Mutations in a minibinder against Immunity protein 51 from Chryseobacterium

The site on Immunity protein 51 from Chryseobacterium poses a problem of charge. Its strands and loops are crowded with aspartate and glutamate, interrupted by a few aromatic rings, and a binder must cover these carboxylates while making up for the water it displaces from them. The design examined here is a 78-residue minibinder that meets the site with its third and fourth helices. All structures and binding changes are computational predictions, not measurements.

Target sequence: MEYNFNELLLPDDIFEIVQEEGFWETDEYAPFFIEINFVKGDTEEGDFLFSVQFDPGSSEFEQSNIFISSRGYEQNGYGWAEFLATELQRCSPQTFESLEFDPEAETCSIATVSKDAFHIMLECLQNIFRNIRISQN

Starting binder sequence: PPLTPQDRELIEFFKELMEKHGVTDPEIIDKFLEIVSDPEERLYFVNIPLDADPKDPAFQREGERRFLRFVRRERRRR

Predicted starting complex, target first:
């Protein structure tokens, strides 16, 4: 499966929505889920936290799980965080420095307060998953 | 093992979040409370540390985020 984050479309009033409601989320890019949280006062670097999440246990990740398991990673959020940290550091070392990994047993979550870093990170993820799919053919 | 007083406060914190966010599905409620009642499970499944303090505002924000992530994940499975 090829994921296309280049078409990430945010509402024109997204930051007003997030300021008023505290968060915004979309499942339009399933199996990936995108959230924006209002975090003013919690960090010096920005008011908004951009995150992408996925659940490794869902059927869409069955083949990708086999791939990372063959490289020694657990097929859960912790194993995916380790694998993706290595790949994202390779893809964009500068972007990697701004990323926060927040894995759980059933979810892998990656976040940043930088909108620009978020877009670069999504592009890297698209390439990483494309390479996994290619390697399994 | 028996719940500590802090564990009971933690459970009450999450029960209040269930009311706040209108979470009424008993399968979701029971699963989450079972996880947070066990120190090893709450660390592994929802990344809540053994010494989590439900009165700490920083924990309250973090805990709410983890609770909502769990709820959203469970709803996707249905």
């Amino acid at each position: 499966m090829e994921y296309n984050f280049n078409e990430l479309l945010l509402p024109d009033d997204i930051f007003e929505i997030v300021q008023e409601e505290g968060f915004w989320e979309t499942d339009e890019y399933a199996p990936f889920f995108i959230e924006i949280n209002f975090v003013k006062g919690d960090t010096e670097e920005g008011d908004f936290l951009f995150s992408v999440q996925f659940d490794p246990g869902s059927s869409e990740f069955e083949q990708s799980n086999i791939f990372i398991s063959s490289r020694g990673y657990e097929q859960n959020g912790y194993g995916w965080a380790e694998f993706l940290a290595t790949e994202l550091q390779r893809c964009s070392p500068q972007t990697f420095e701004s990323l926060e990994f927040d894995p759980e047993a059933e979810t892998c979550s990656i976040a940043t307060v930088s909108k620009d870093a978020f877009h670069i990170m999504l592009e890297c993820l698209q390439n990483i998953f494309r390479n996994i799919r290619i390697s399994q053919n | 093992p028996p719940l500590t007083p802090q564990d009971r406060e933690l459970i009450e914190f999450f029960k209040e979040l269930m009311e706040k966010h209108g979470v009424t599905d008993p399968e979701i409620i029971d699963k989450f409370l079972e996880i947070v009642s066990d120190p090893e499970e709450r660390l592994y499944f929802v990344n809540i540390p053994l010494d989590a303090d439900p009165k700490d505002p920083a924990f309250q924000r973090e805990g709410e985020r983890r609770f909502l992530r769990f709820v959203r994940r469970e709803r996707r499975r249905r």

Each step mutates the incumbent, the best design so far, and is compared with it.

Step 1 makes R73->Q in the binder's fourth helix. R73 packs against target D55 and E106, forms salt bridges with E104 and E106, and hydrogen bonds to T107. The mutation produces much looser predicted binding. Glutamine keeps the packing and the bond to T107 and adds a hydrogen bond to the E106 backbone, but the salt bridges disappear. Neutral hydrogen bonding appears to be a poor substitute for charge here.

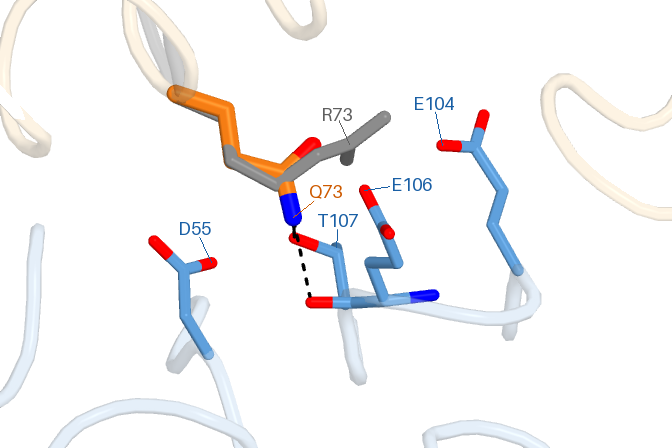
R73->Q beside target D55, E104, E106 and T107, with the old side chain in gray, the new one in orange and target residues in blue. The close-ups each come from a single predicted structure, whose polar contacts are dashed; the text goes by what most predictions agree on, which may be fewer bonds.

Step 2 makes R69->I, one helical turn earlier. R69 pairs with target D102 and E104, hydrogen bonds to the D102 backbone, and packs against E104 and T107. Predicted affinity falls steeply. The variant has no reliable docked position, so its contacts cannot be read. A short, branched hydrocarbon can neither reach nor compensate the carboxylates as arginine does, which is the likely cause.

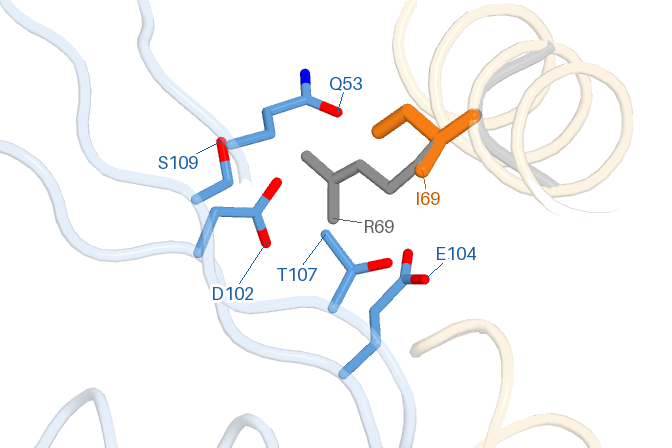
R69->I, overlaid on the earlier design's pose, with target Q53, D102, E104, T107 and S109.

Step 3 makes R66->K, also in the fourth helix, where the arginine forms salt bridges with target D102 and E104. Next to the incumbent, this variant is predicted to bind better, and it takes over. Lysine pairs with D102 alone, and its neighbors rearrange: binder R65 leaves D102 to pack against target N37, R69 gains a hydrogen bond to target S109, and N47 gains one to the backbone of target P103. The smaller charged group may ease crowding among the arginines around D102.

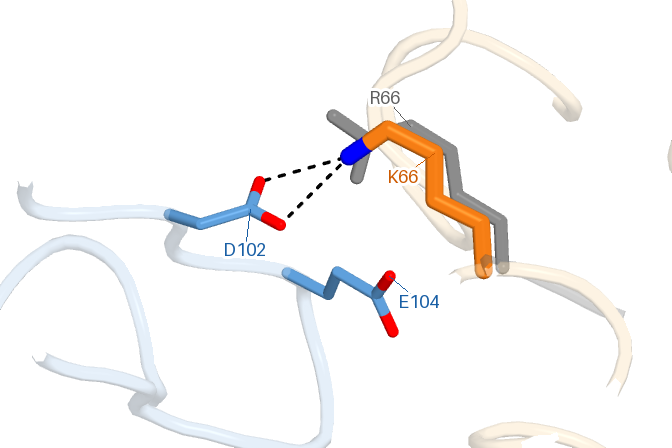
R66->K with target D102 and E104.

Step 4 makes Y44->R in the binder's third helix. Y44 packs against target Y78 and A105, and hydrogen bonds involving backbone atoms tie it to the same residues. With this mutation, modelled binding is greatly weakened. Arginine retains those hydrogen bonds but loses the packing, while binder N47 shifts from target P103 to D102. This patch seems to call for a ring, even on so acidic a target.

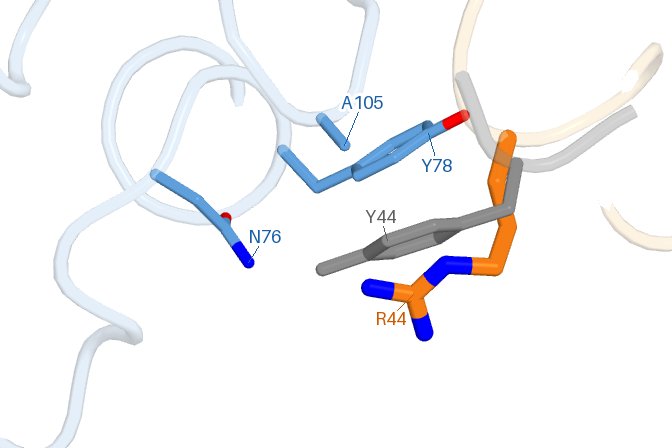
Y44->R with target N76, Y78 and A105.

Step 5 combines F45->P, V46->A and R65->T. In the third helix, F45 rests on target A105 and V46 grazes E104; in the fourth, R65 packs against N37. The combination produces much looser predicted binding. P45 makes a backbone hydrogen bond with A105, A46 only brushes the target, and T65 holds no lasting contact. Despite some new packing elsewhere, binder Y44 loses its hold on A105 and L43 its bond to target Y78. Proline may distort this end of the helix, although its effect cannot be separated from the others.

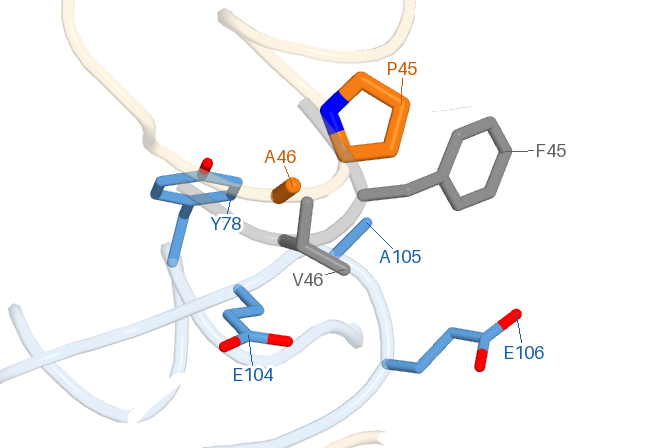
F45->P and V46->A with target Y78, E104, A105 and E106.

Step 6 combines K66->R, R69->N and R76->L along the fourth helix. K66 pairs with target D102, R69 engages D102, E104, T107 and S109, and R76 lies on F33 while pairing with D55. Computed affinity drops sharply, and no dependable pose emerges. Losing the charge at position 69 is a plausible cause given step 2, but the other mutations may contribute.

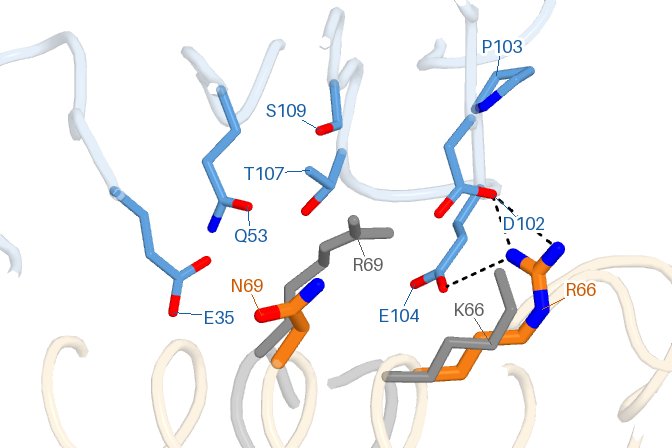
R69->N and K66->R with target E35, Q53, D102, P103, E104, T107 and S109.

Step 7 makes K66->A, replacing the lysine that pairs with target D102. The variant is predicted to bind far worse than the incumbent. Alanine merely grazes target E104, and the contacts of binder R65 with N37 and of R69 with S109 vanish. The benefit in step 3 therefore seems to require a positive charge as well as a less bulky side chain.

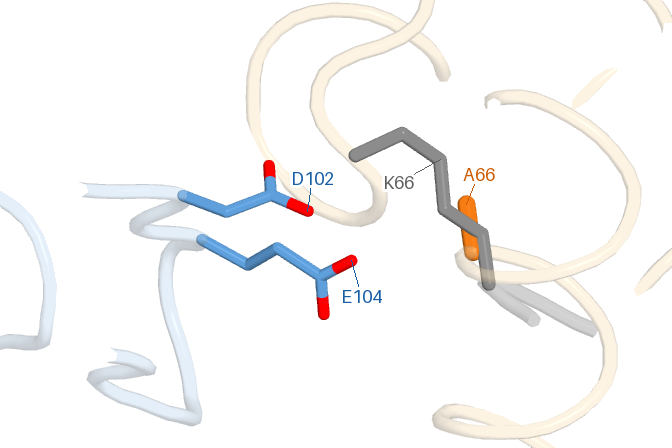
K66->A with target D102 and E104.

Step 8 combines V46->L, R65->I and K66->R. Beforehand, V46 lightly contacts target E104, R65 packs against N37, and K66 pairs with D102. When these mutations are introduced, predicted binding is weakened. L46 remains marginal, I65 finds no stable partner, and R66 again bridges D102 and E104. Binder R69 loses its bond to target S109, and R61 its packing on D42. The result is consistent with a preference for lysine at position 66, though the loss of R65 could also account for it.

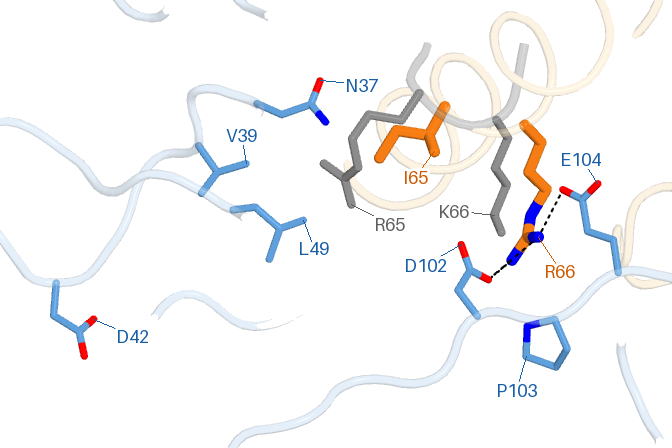
K66->R and R65->I with target N37, V39, D42, L49, D102, P103 and E104.

Step 9 combines R61->E, R72->Y and R73->H, all in the fourth helix. R61 pairs with target D42, R72 packs on F23 and pairs with E25 and E35, and R73 bridges E104 and E106. Together they produce far looser predicted binding, with no trustworthy placement on the target. The helix gives up much of its positive charge and would present a carboxylate to D42, so the cause is probably electrostatic and may be shared among the mutations.

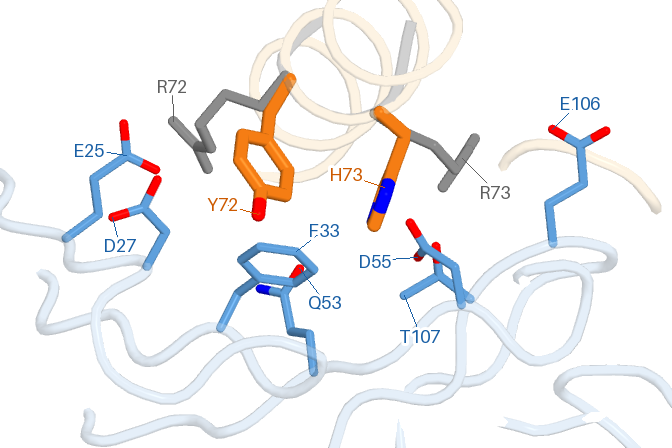
R73->H and R72->Y, overlaid on the earlier design's pose, with target E25, D27, F33, Q53, D55, E106 and T107.

Step 10 combines Y44->I, F45->L and R72->V. The binder's aromatic pair packs against target A105, Y44 also lies on Y78, and R72 contacts F23, E25 and E35. Expected affinity goes steeply down, and the variant does not dock convincingly. Aliphatic side chains supply neither a flat ring for Y78 nor a charge for the glutamates, and either deficit could matter.

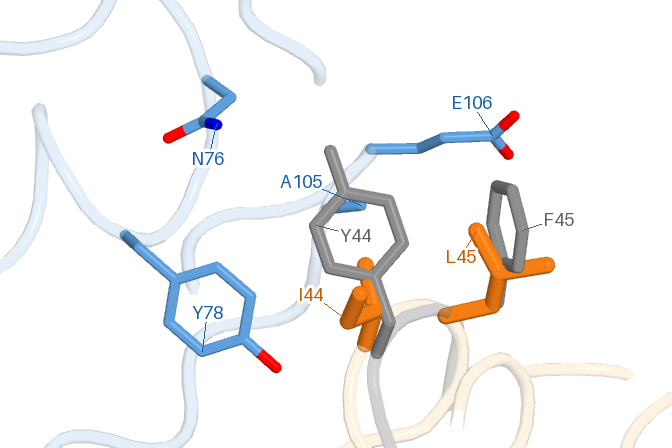
Y44->I and F45->L with target N76, Y78, A105 and E106.

Step 11 makes Y44->H, at the tyrosine that packs against target Y78 and A105. The variant is predicted to bind worse than the incumbent, though by less than the arginine variant of step 4. Histidine preserves the backbone hydrogen bonds and the packing on A105 but not the packing on Y78. The order of tyrosine, histidine and arginine follows the packing retained, which suggests that a large ring suits this position.

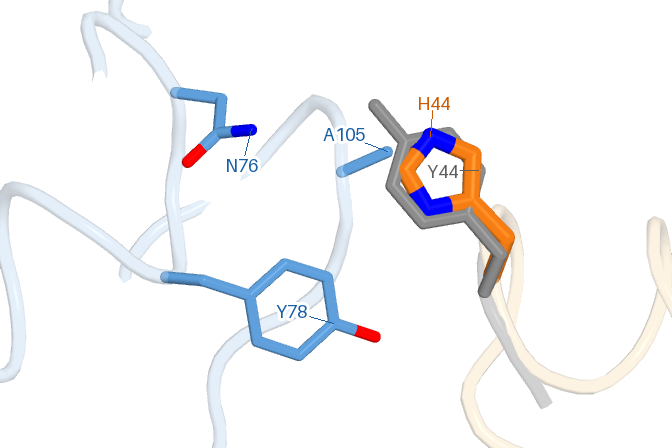
Y44->H with target N76, Y78 and A105.

Step 12 combines N47->I and R77->Y. N47, in the loop after the third helix, hydrogen bonds to the backbone of target P103, and R77, near the end of the fourth helix, pairs with E106. With these mutations, modelled binding is greatly weakened. I47 packs against target Y78, while Y77 hydrogen bonds to D55 and packs against D55 and S58. The new contacts apparently fail to repay the lost polar ones, but neither mutation is tested alone.

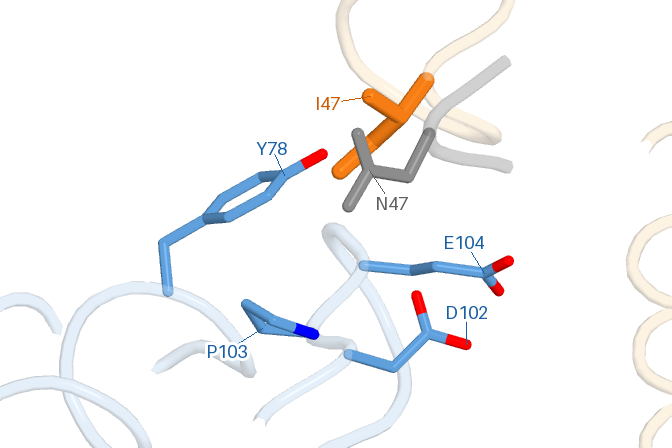
N47->I with target Y78, D102, P103 and E104.

Step 13 makes R73->Q again, now in the design carrying K66. The arginine still packs against target D55 and E106, bridges E104 and E106, and bonds to T107. The mutation produces much looser predicted binding here too. Glutamine keeps only the bond to T107, and binder R69 loses its packing on E104 and T107, while R77 picks up a salt bridge with target D55. The agreement with step 1 supports a need for charge at position 73.

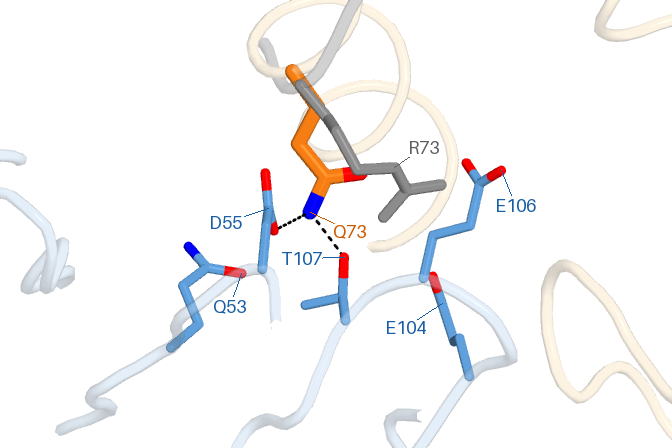
R73->Q with target Q53, D55, E104, E106 and T107.

Step 14 combines V46->L and E62->K. V46 sits at the fringe of target E104, and E62, in the fourth helix, holds a negative charge close to target D102. Predicted affinity rises, and both mutations enter the incumbent. L46 still only skims E104, whereas K62 forms a salt bridge with target E100. Exchanging a repulsion for an attraction is the more evident explanation, but a contribution from the leucine cannot be excluded.

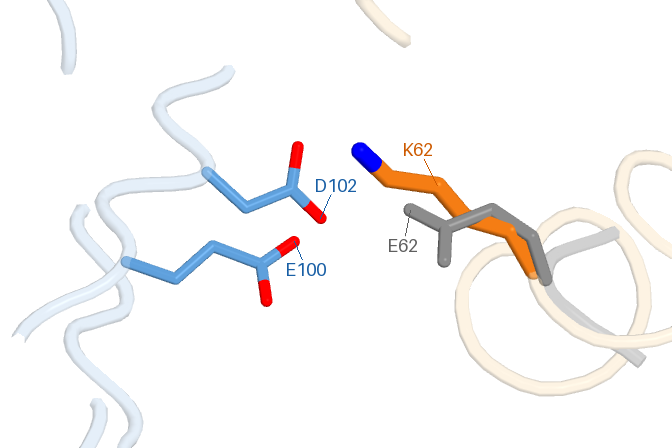
E62->K with target E100 and D102.

Step 15 combines F45->Y and R61->N. In the incumbent, F45 packs against target A105 and E106 and shares a backbone hydrogen bond with A105, while R61 only brushes D42 and T43. The variant is predicted to bind far worse, and its pose is uncertain. An added hydroxyl and the loss of a peripheral charge seem modest changes, and the contacts do not explain so large an effect.

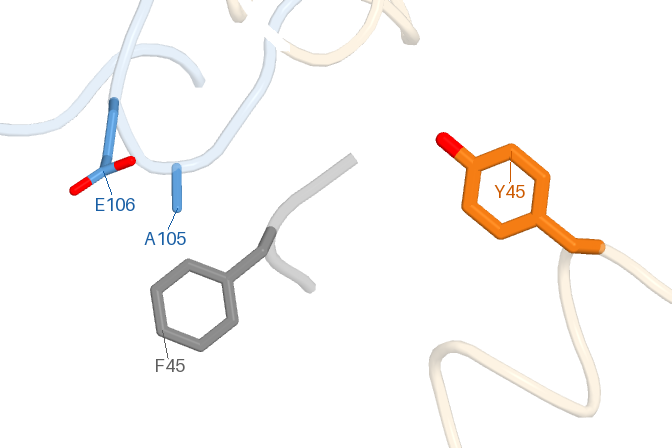
F45->Y, overlaid on the earlier design's pose, with target A105 and E106.

Step 16 combines R69->Q and R72->H. R69 bridges target D102 and E104, bonds to S109, and packs against Q53, E104 and T107; R72 lies on F23 and pairs with E25 and E35. When the pair is introduced, computed binding is severely weakened. Q69 makes only glancing contact with target E35, N37 and Q53, and H72 keeps just the packing on F23. Binder R73 also loses its grip on target D55 and E106. New salt bridges from R65 to target D42 and from R76 to E25 seem unable to replace charge at the center of the interface.

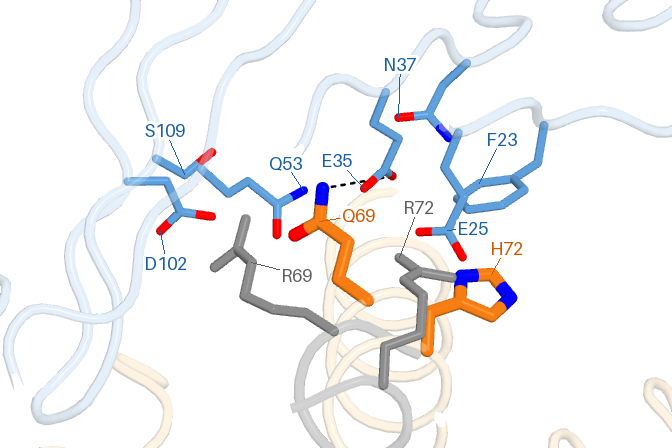
R69->Q and R72->H with target F23, E25, E35, N37, Q53, D102 and S109.

Step 17 combines F45->E, L68->R and R77->K. F45 packs against target A105 and E106, L68 in the fourth helix has no persistent target contact, and R77 pairs with E106. The combination produces tighter predicted binding and becomes the incumbent. R68 packs on target F23, bridges E25 and E35, and hydrogen bonds to N37, while binder R72 releases E35 and settles on F33. K77 retains the salt bridge with E106. E45 keeps the backbone bond to A105 but brings a like charge near E106. The newly engaged position 68 plausibly drives the gain, and E45 may simply be tolerated, but no variant separates them.

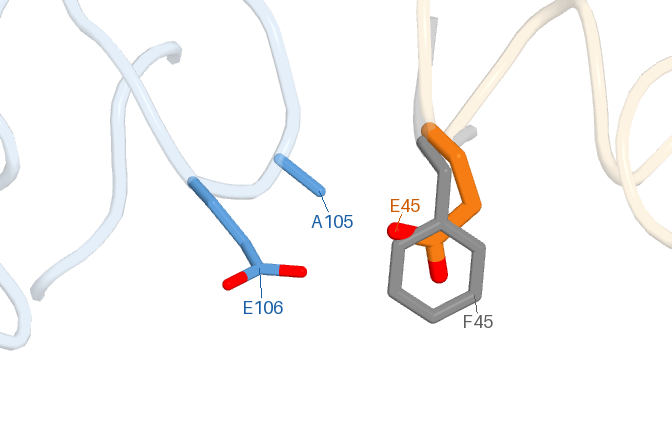
F45->E with target A105 and E106.

This design is the best overall, carrying F45->E, V46->L, E62->K, R66->K, L68->R and R77->K. Its modelled interface is confident, and it is predicted to bind far better than the starting design.

Final binder sequence: PPLTPQDRELIEFFKELMEKHGVTDPEIIDKFLEIVSDPEERLYELNIPLDADPKDPAFQRKGERKFRRFVRRERRKR

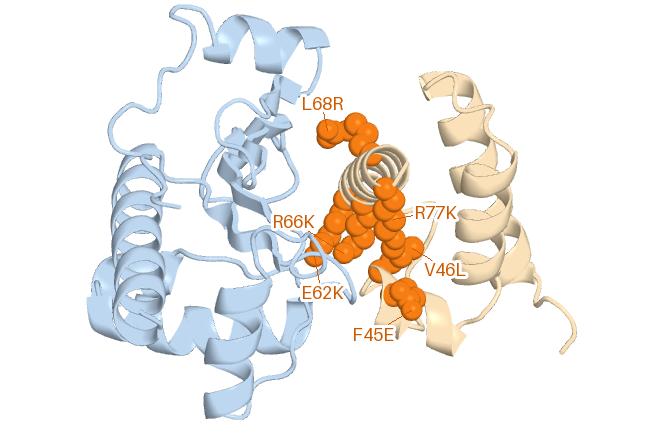
The final complex, with the target in pale blue, the binder in pale orange and side chains that differ from the start as orange spheres.

The predictions favor a binder that lays long, positively charged side chains along its fourth helix. The strongest evidence supports arginine at binder position 69, against target D102 and E104, arginine at 73, against E104 and E106, and lysine at 66, beside D102. Combined mutations also point toward lysine at 62 for target E100, arginine at 68 for F23, E25 and E35, and keeping positive residues at 61, 65, 72, 76 and 77. In the third helix, the predictions favor tyrosine at 44, packed against target Y78 and A105, with the surrounding backbone hydrogen bonds intact and, less certainly, the bond from loop residue N47 to target P103. They disfavor neutral or short replacements for the central charges, a smaller ring or a charged side chain at 44, and probably an acid near target D102. Binder E45 and E74 remain close to target E106, so some like charge is tolerated there, although nothing shows that it helps.